# A helical minibinder against a bacterial copper chaperone

The starting design is a 79-residue minibinder whose second and third helices, with the loop between them, lie against strands and loops of its target, a Cox17-like copper metallochaperone from Sphaerotilaceae.

Target sequence: MNATPLRRQLLRTGLALGAALALPAARACEFTTGTLRVTHPWTRASDGDTAVLCMKFDEVVEADRLVLVETPIATRAEMAGELALPHVDFLIPAGQTVHLEEAGTYVRLLGLRFPLELGRSYPLRLGFEKAGVFKANLTVDYGRFR

Starting design: SELRRELKEVRREIKEILRTYKLSDEDREDLEPAYDLAKAIYRFYFGGMPSPPDESDIRWIRERLRDIREVMEEVKRAA

Structure prediction before any mutation:
Amino acid sequence: MNATPLRRQLLRTGLALGAALALPAARACEFTTGTLRVTHPWTRASDGDTAVLCMKFDEVVEADRLVLVETPIATRAEMAGELALPHVDFLIPAGQTVHLEEAGTYVRLLGLRFPLELGRSYPLRLGFEKAGVFKANLTVDYGRFR
Amino acid sequence: SELRRELKEVRREIKEILRTYKLSDEDREDLEPAYDLAKAIYRFYFGGMPSPPDESDIRWIRERLRDIREVMEEVKRAA
């Protein structure tokens, strides 16, 4: 039984019913650009002003580069972890499975506009240097399994 | 589209409230995030790199518009 922030959210907004109704099975969302596949853009529940955005790239036909991450729930995004940069720039080599994950390189969302609650999804845009711009969803969950 | 117009309308209405009502500092601080959110949603879906909202996006936008209008009404009542 967790966690004072979750209980407070339920009391303030009545979200318990909405969250229960909105919970599909916790499945990976897969999106293909035609030249690579993106799996499960996700973050943890957060009551702070930043979040960690993780995902997997595979079935990479030709090398590409993630150069844009946008969402209306945050003011900006940057590379973080091992290859930190004040903007988004991440190489995706051909023929490899590559992860954005906390143990390595990931994306940090900054200036969150409201708390992120477990089980919710939010609009996300990913832009690739070669594959183009792609509309996706950001899911708040535990991030296990890919 | 209807959502495009409503997002523009909400931004305009917030500016009007800020200009015409005598608001406490707290009420002004409540309106600023609502204005910024409406602007961010508009830019994401209807700005220079537009993406038509799908059904789940439409539901999400309408929930956010409801939240924004609730802030607007609370501030107007307190003025």

On helix 2 of the binder, F44 rests among target T71, P72, P123, L124, R125 and K135. On helix 3, W60 covers target P72, I73, Y122 and P123, while D57 and E63 form salt bridges with target K135 and R120, respectively.

All structures and outcomes are computed, not measured, and each effect comes from comparing predicted complexes. Each variant is built on the best design so far, called the template. Residues belong to the binder unless marked as the target's.

## Helix 3 and the face of helix 2

In silico, the V71I variant's affinity is on par with the template's. Neither valine nor the slightly larger isoleucine keeps a contact with the target from this helix 3 position, and the template stays.

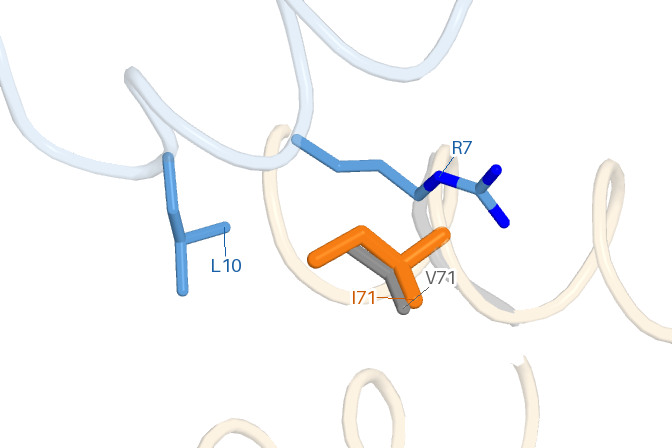
V71I near target R7 and L10, with the old binder overlaid on the new pose, the old side chain gray, the new one orange and target residues blue. These views use one predicted model apiece and draw its polar contacts as dashes; the text goes by what most predictions agree on, which may be fewer bonds.

For the F44Y variant, we'd expect binding to be far weaker than the template's. F44 lies in a largely nonpolar site and hydrogen-bonds through its backbone to target R125; with tyrosine, no reliable complex emerges. The only addition is a hydroxyl, which may find neither room nor a partner there. F44 is kept.

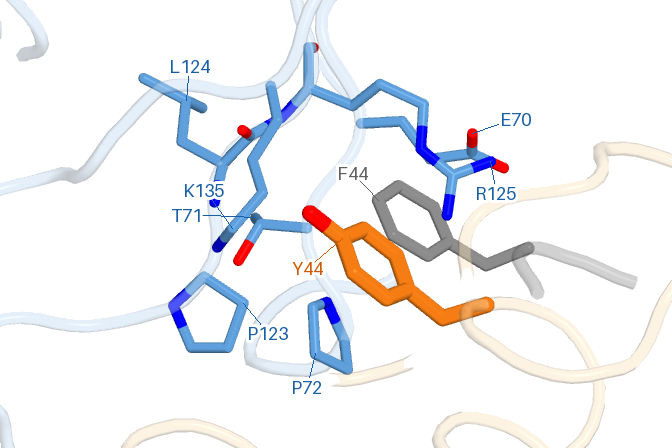
F44Y with target T71, P72, P123, L124, R125 and K135.

Carrying D36W, M49E and D57Y, the binder is predicted to interact far more weakly than the template, and its placement becomes uncertain. D36 only grazes target R113, but loop residue M49 leans on target V133 and D57 pairs with target K135. Charging a nonpolar contact or losing a salt bridge could each be costly, and the rejected variant does not separate them.

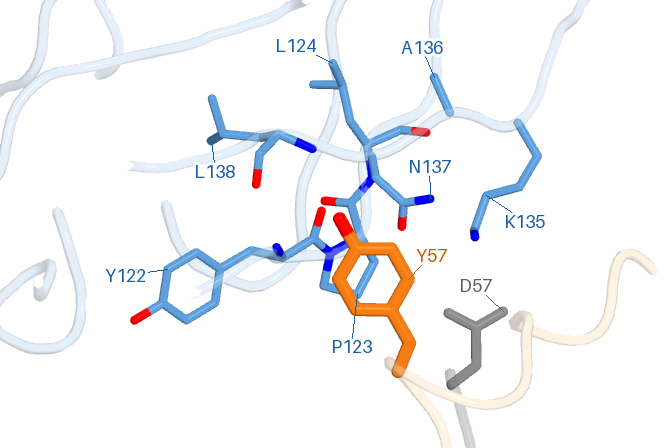
D57Y, overlaid on the earlier pose, near target P123, K135 and N137.

The variant with F44L, Y45F and S51A has a much lower predicted affinity than the template and is dropped. Leucine replaces the F44 ring, Y45 loses its hydroxyl beside target P123, and S51 loses the group that hydrogen-bonds to target R125. With no dependable pose to inspect, the cause stays open.

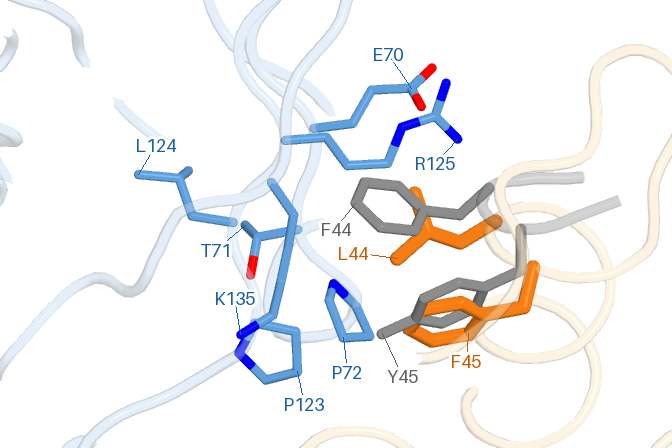
F44L and Y45F with target P72, P123, R125 and K135.

Together, I41W and Y45R are predicted to make the binder hold the target far less tightly than the template does. I41 just brushes target P72, so tryptophan might crowd it, while arginine replaces the ring on target P123 with a positive charge near target K135. The model finds no convincing arrangement, and neither mutation is kept.

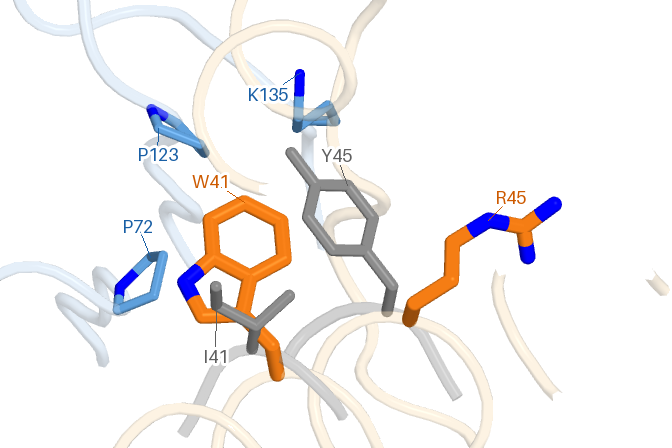
I41W and Y45R, overlaid on the earlier pose, with target P72, P123 and K135.

## Along helix 2

In silico, the A34S variant's affinity improves over the template's. Neither alanine nor serine holds a contact with the target, although V71 now meets target P5. Any effect is presumably indirect, and the contacts do little to explain it. This variant becomes the template.

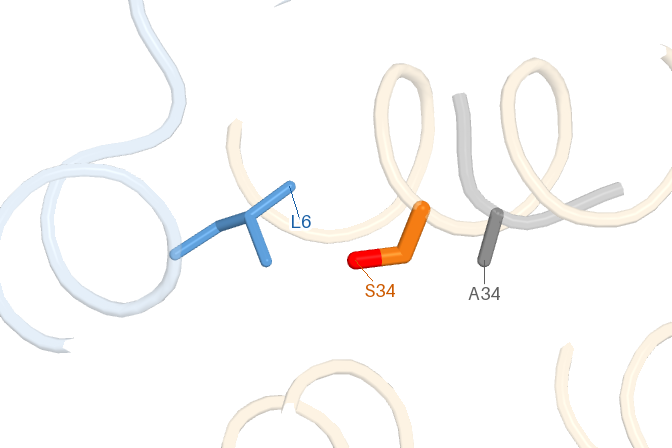
A34S near target L6.

For the variant with D36G and L37F, we'd expect much weaker binding than the template's. L37 normally sits against target F114, and D36 skims target R113, but the variant has no trustworthy pose. Glycine may loosen the helix, or phenylalanine may be too bulky beside the target's ring. The template stands.

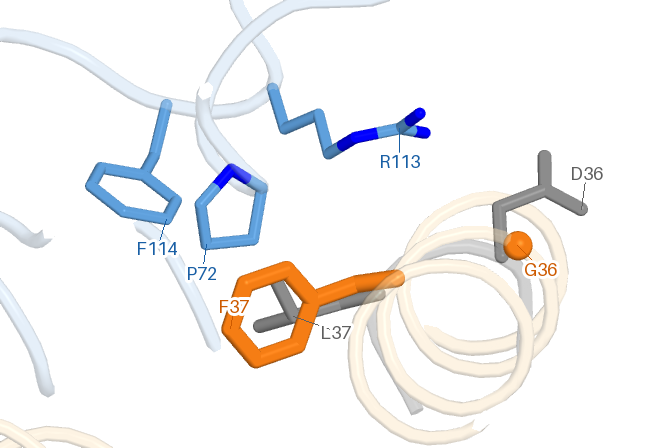
D36G and L37F, overlaid on the earlier pose, with target P72, R113 and F114.

Carrying Y45F and S56Q, the binder forms a modelled interaction stronger than the template's, and both mutations go forward. F45 covers target P123 as tyrosine did, and position 56 on helix 3 stays clear of the target. The pose shifts, releasing contacts with target P5 and R8. A plain ring may suit the proline surface, though the gain belongs to the pair. Y45F now looks an unlikely culprit in the earlier variant containing F44L.

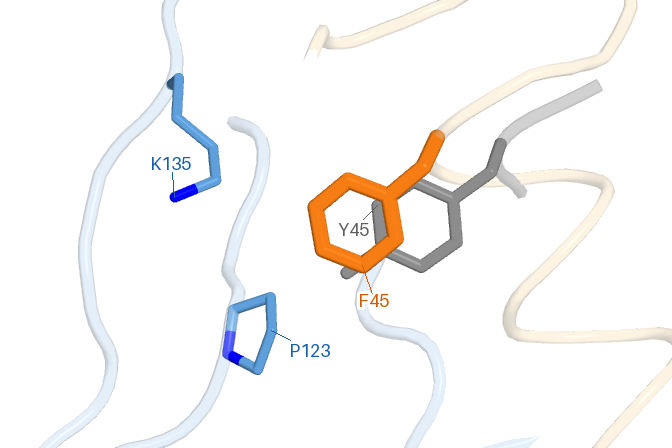
Y45F with target P123 and K135.

## Helix 3 and the polar rim

With S51Y, E63I and E74W, predicted affinity falls below the template's. Y51 leans on target K135 instead of hydrogen-bonding to target R125, and I63 trades the salt bridge with target R120 for contact with target G18. The binder moves, gaining contacts with target R7 (through W74 and D27) and L11, while A40 leaves target P72 and W60 leaves target I73. The new contacts apparently do not repay the losses, and the template stays.

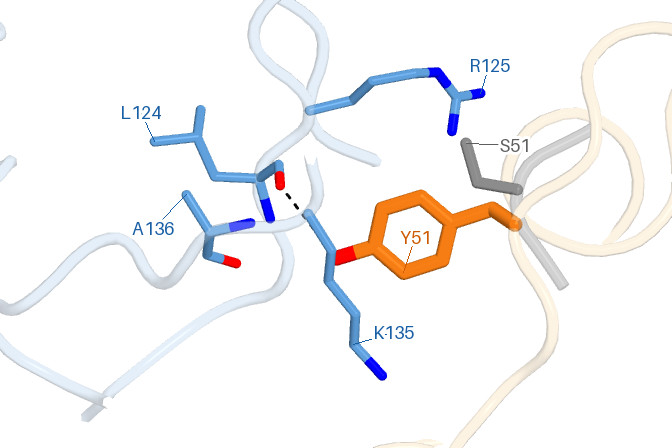
S51Y with target R125 and K135.

Taken as a whole, the variant with K22R, R64V and E70R is predicted to bind more tightly than the template, which it replaces. R64 lay against target F114 but close to the like charge of target R120; valine contacts neither. In the shifted pose, W60 reaches target F114 and L37 reaches target R113. Relief of repulsion is plausible, since positions 22 and 70 make no lasting contact, but R64V is not tested alone.

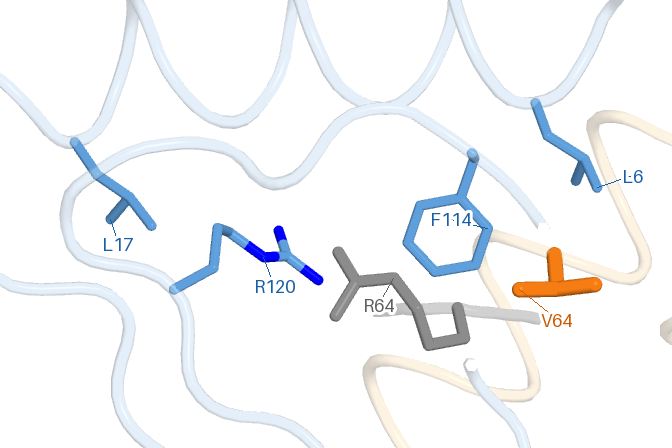
R64V with target F114 and R120.

In silico, the variant with E6Q, V71I and E73R is on par with the template in affinity. Position 6 on helix 1 and the two helix 3 positions stay out of contact, which may explain why the change in charge matters so little. None is adopted.

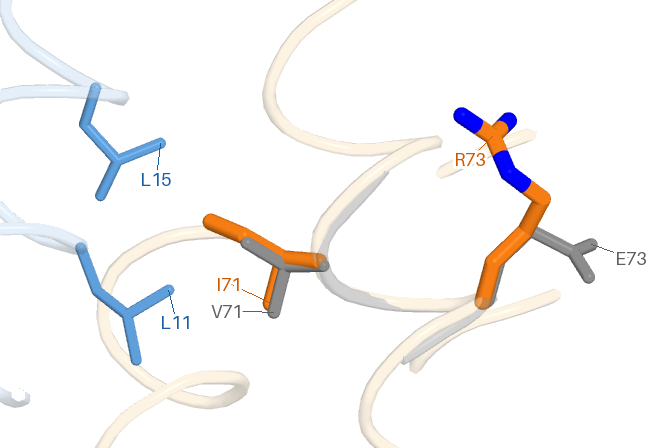
V71I and E73R near target L11 and L15, with the old binder overlaid on the new pose.

For the variant with D54N, D57E and V64Y, we'd expect binding far weaker than the template's. Loop residue D54 also forms a salt bridge with target K135, which neutral asparagine barely reaches. E57 keeps its bridge, and Y64 finds no partner. As the pose shifts, the P52 backbone bonds to target K135, but M49 loses its packing on target R125, S51 its hydrogen bond there, and W60 its contact with target I73. Altering the acidic pair may unseat the loop, though Y64 could contribute. The variant is set aside.

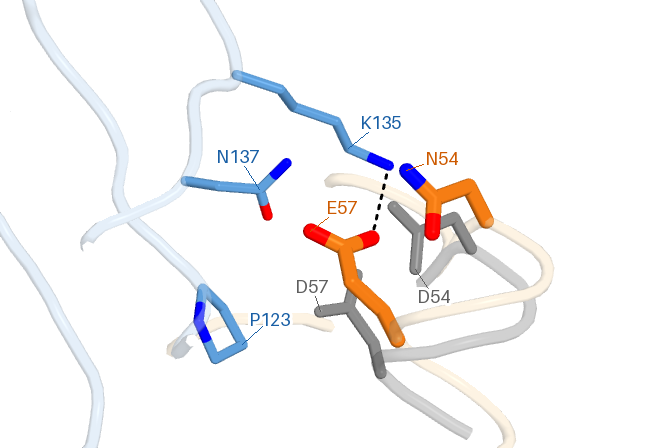
D54N and D57E with target P123, K135 and N137.

Carrying R70L, the binder is predicted to match the template's interaction. Leucine grazes target L11, where arginine had no contact, and E74 picks up a salt bridge with target R7 and a contact with target R8. These peripheral additions seem to count for little, and R70 stays.

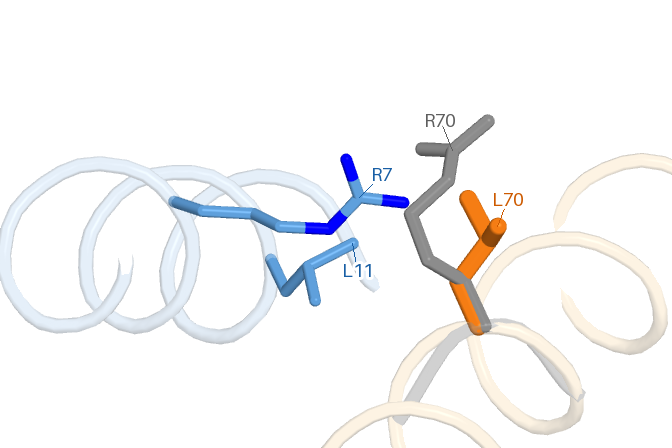
R70L near target R7 and L11, with the old binder overlaid on the new pose.

The variant with P33E, D67A and V71I has a computed affinity similar to the template's. None of the original residues holds the target. After a shift in pose, A67 meets target L15 and Q56 hydrogen-bonds to target S121, without evident benefit, so the template is unchanged.

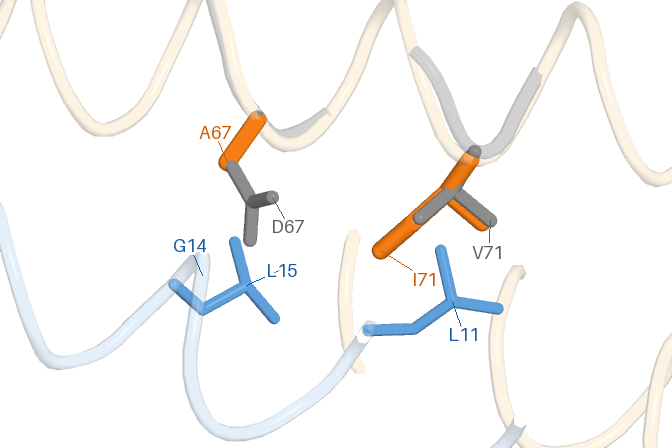
D67A and V71I near target L11, G14 and L15, with the old binder overlaid on the new pose.

## The loop and outlying positions

With E16R, E32K and S51A, the binder is expected to hold the target about as tightly as the template, which is retained. Both charge reversals lie outside the interface. A51 still touches target K135 but cannot hydrogen-bond to target R125, and L37 slips off target R113. The serine's bond thus appears dispensable here, leaving F44L the main suspect in the earlier variant with S51A.

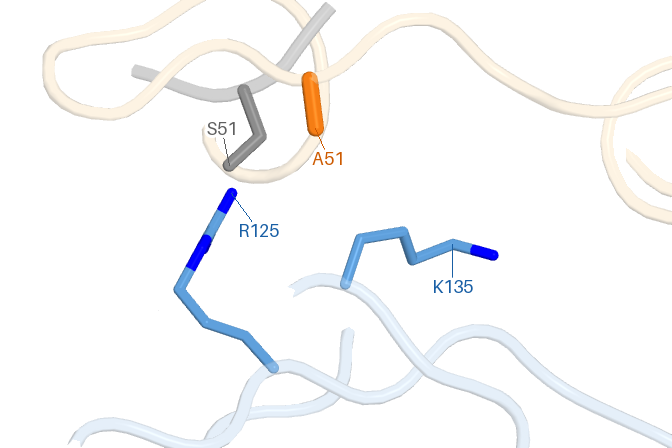
S51A with target R125 and K135.

In silico, the M49R variant's affinity is level with the template's. Arginine keeps methionine's contacts with target L68, R125 and V133 and its backbone hydrogen bond to target R125, although L37 loses touch with target R113. Arginine's long aliphatic stem probably stands in for methionine. M49 remains.

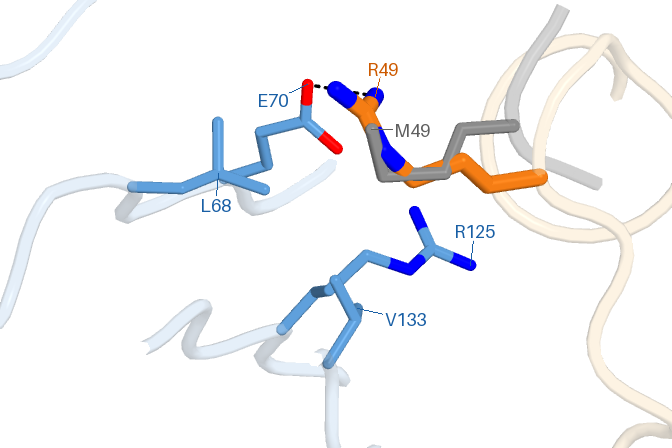
M49R with target L68, E70, R125 and V133.

For the variant with P33E and G48P, we'd expect binding on par with the template's. Neither position engages the target before or after, and the shifted pose brings V64 against target L15. The loop seems to tolerate a rigid proline, but the pair is not carried forward.

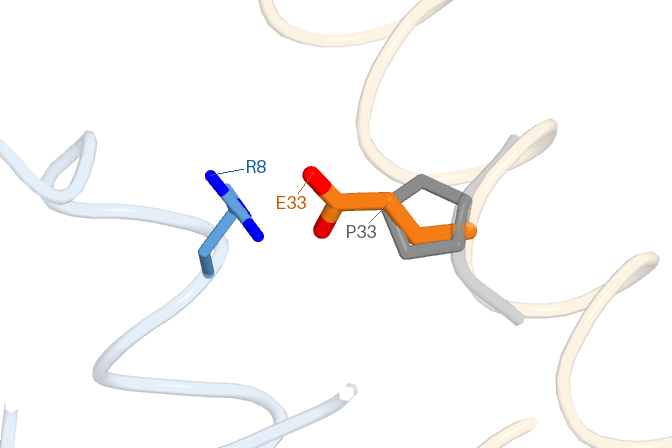
P33E near target R8, with the old binder overlaid on the new pose.

Carrying E26H, P50S and R70K, the binder forms a predicted interaction that matches the template's. Serine skims target R125 much as proline did, and the other two positions make no lasting contact. The pose moves and F44 also reaches target E70, but the template stays.

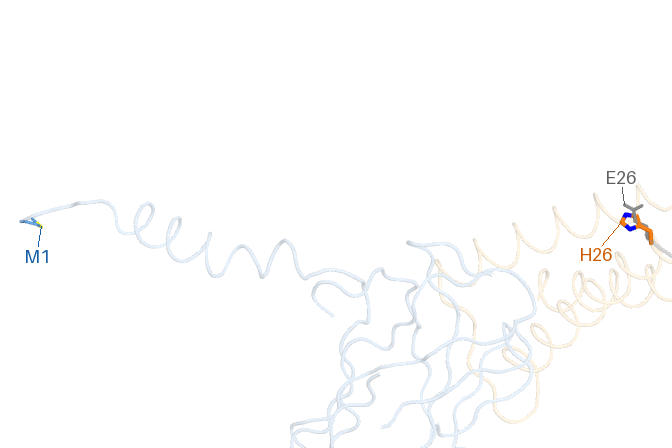
E26H near target M1.

The variant with P53M and V71I is similar to the template in predicted affinity and does not replace it. M53 stays off the target, while I71 now touches target Q9. F45 and P52 gain contact with target K135 and D54 hydrogen-bonds to target N137, as A40 loses target R113, with no clear net effect.

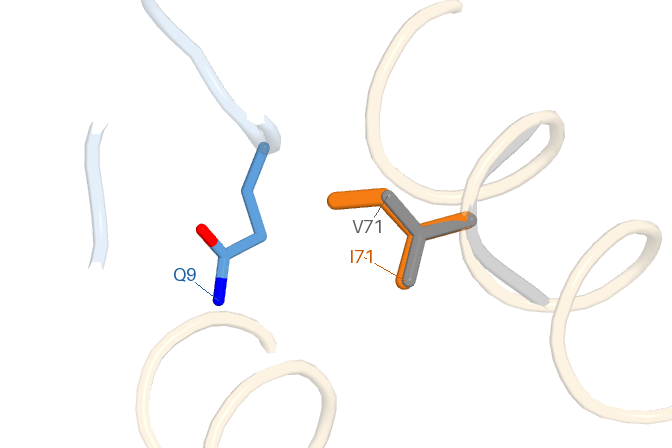
V71I near target Q9, with the old binder overlaid on the new pose.

## What the target wants

The best design carries K22R, A34S, Y45F, S56Q, R64V and E70R. It is predicted to bind far better than the starting design, with a confidently modelled interface.

Final design: SELRRELKEVRREIKEILRTYRLSDEDREDLEPSYDLAKAIYRFFFGGMPSPPDEQDIRWIREVLRDIRRVMEEVKRAA

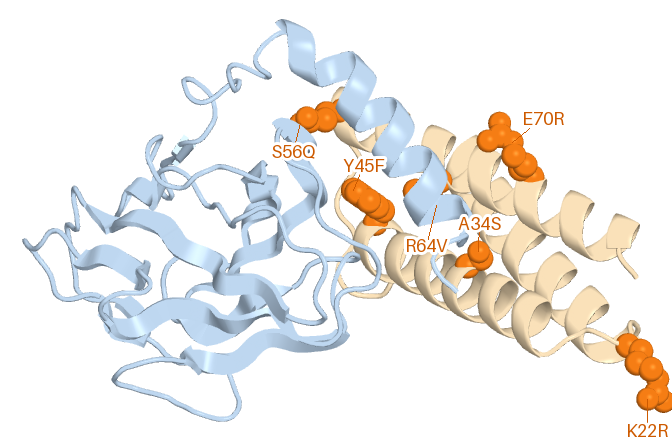
The final complex, with the target pale blue, the binder pale orange and side chains that differ from the start as orange spheres.

The predictions favor an aromatic core over target P72 and P123: phenylalanine at 44, phenylalanine at 45 and tryptophan at 60, flanked by L37 and A40 against target R113, with L37 also on target F114. Position 49 suits a long side chain, methionine or arginine, lying on target L68, R125 and V133.

The favored rim is acidic, with D54 and D57 facing target K135 and E63 facing target R120, next to a small neutral residue at 64. Position 51 accepts serine or alanine. These preferences rest largely on combined mutations or, for W60 and A40, on contacts alone.

The clearest thing to avoid is tyrosine at 44. Variants that remove the rim's acids or add bulk at 37 or 41 also fare poorly in the predictions, though always alongside other mutations. Extra contacts with the target's N-terminal segment bring no consistent predicted gain.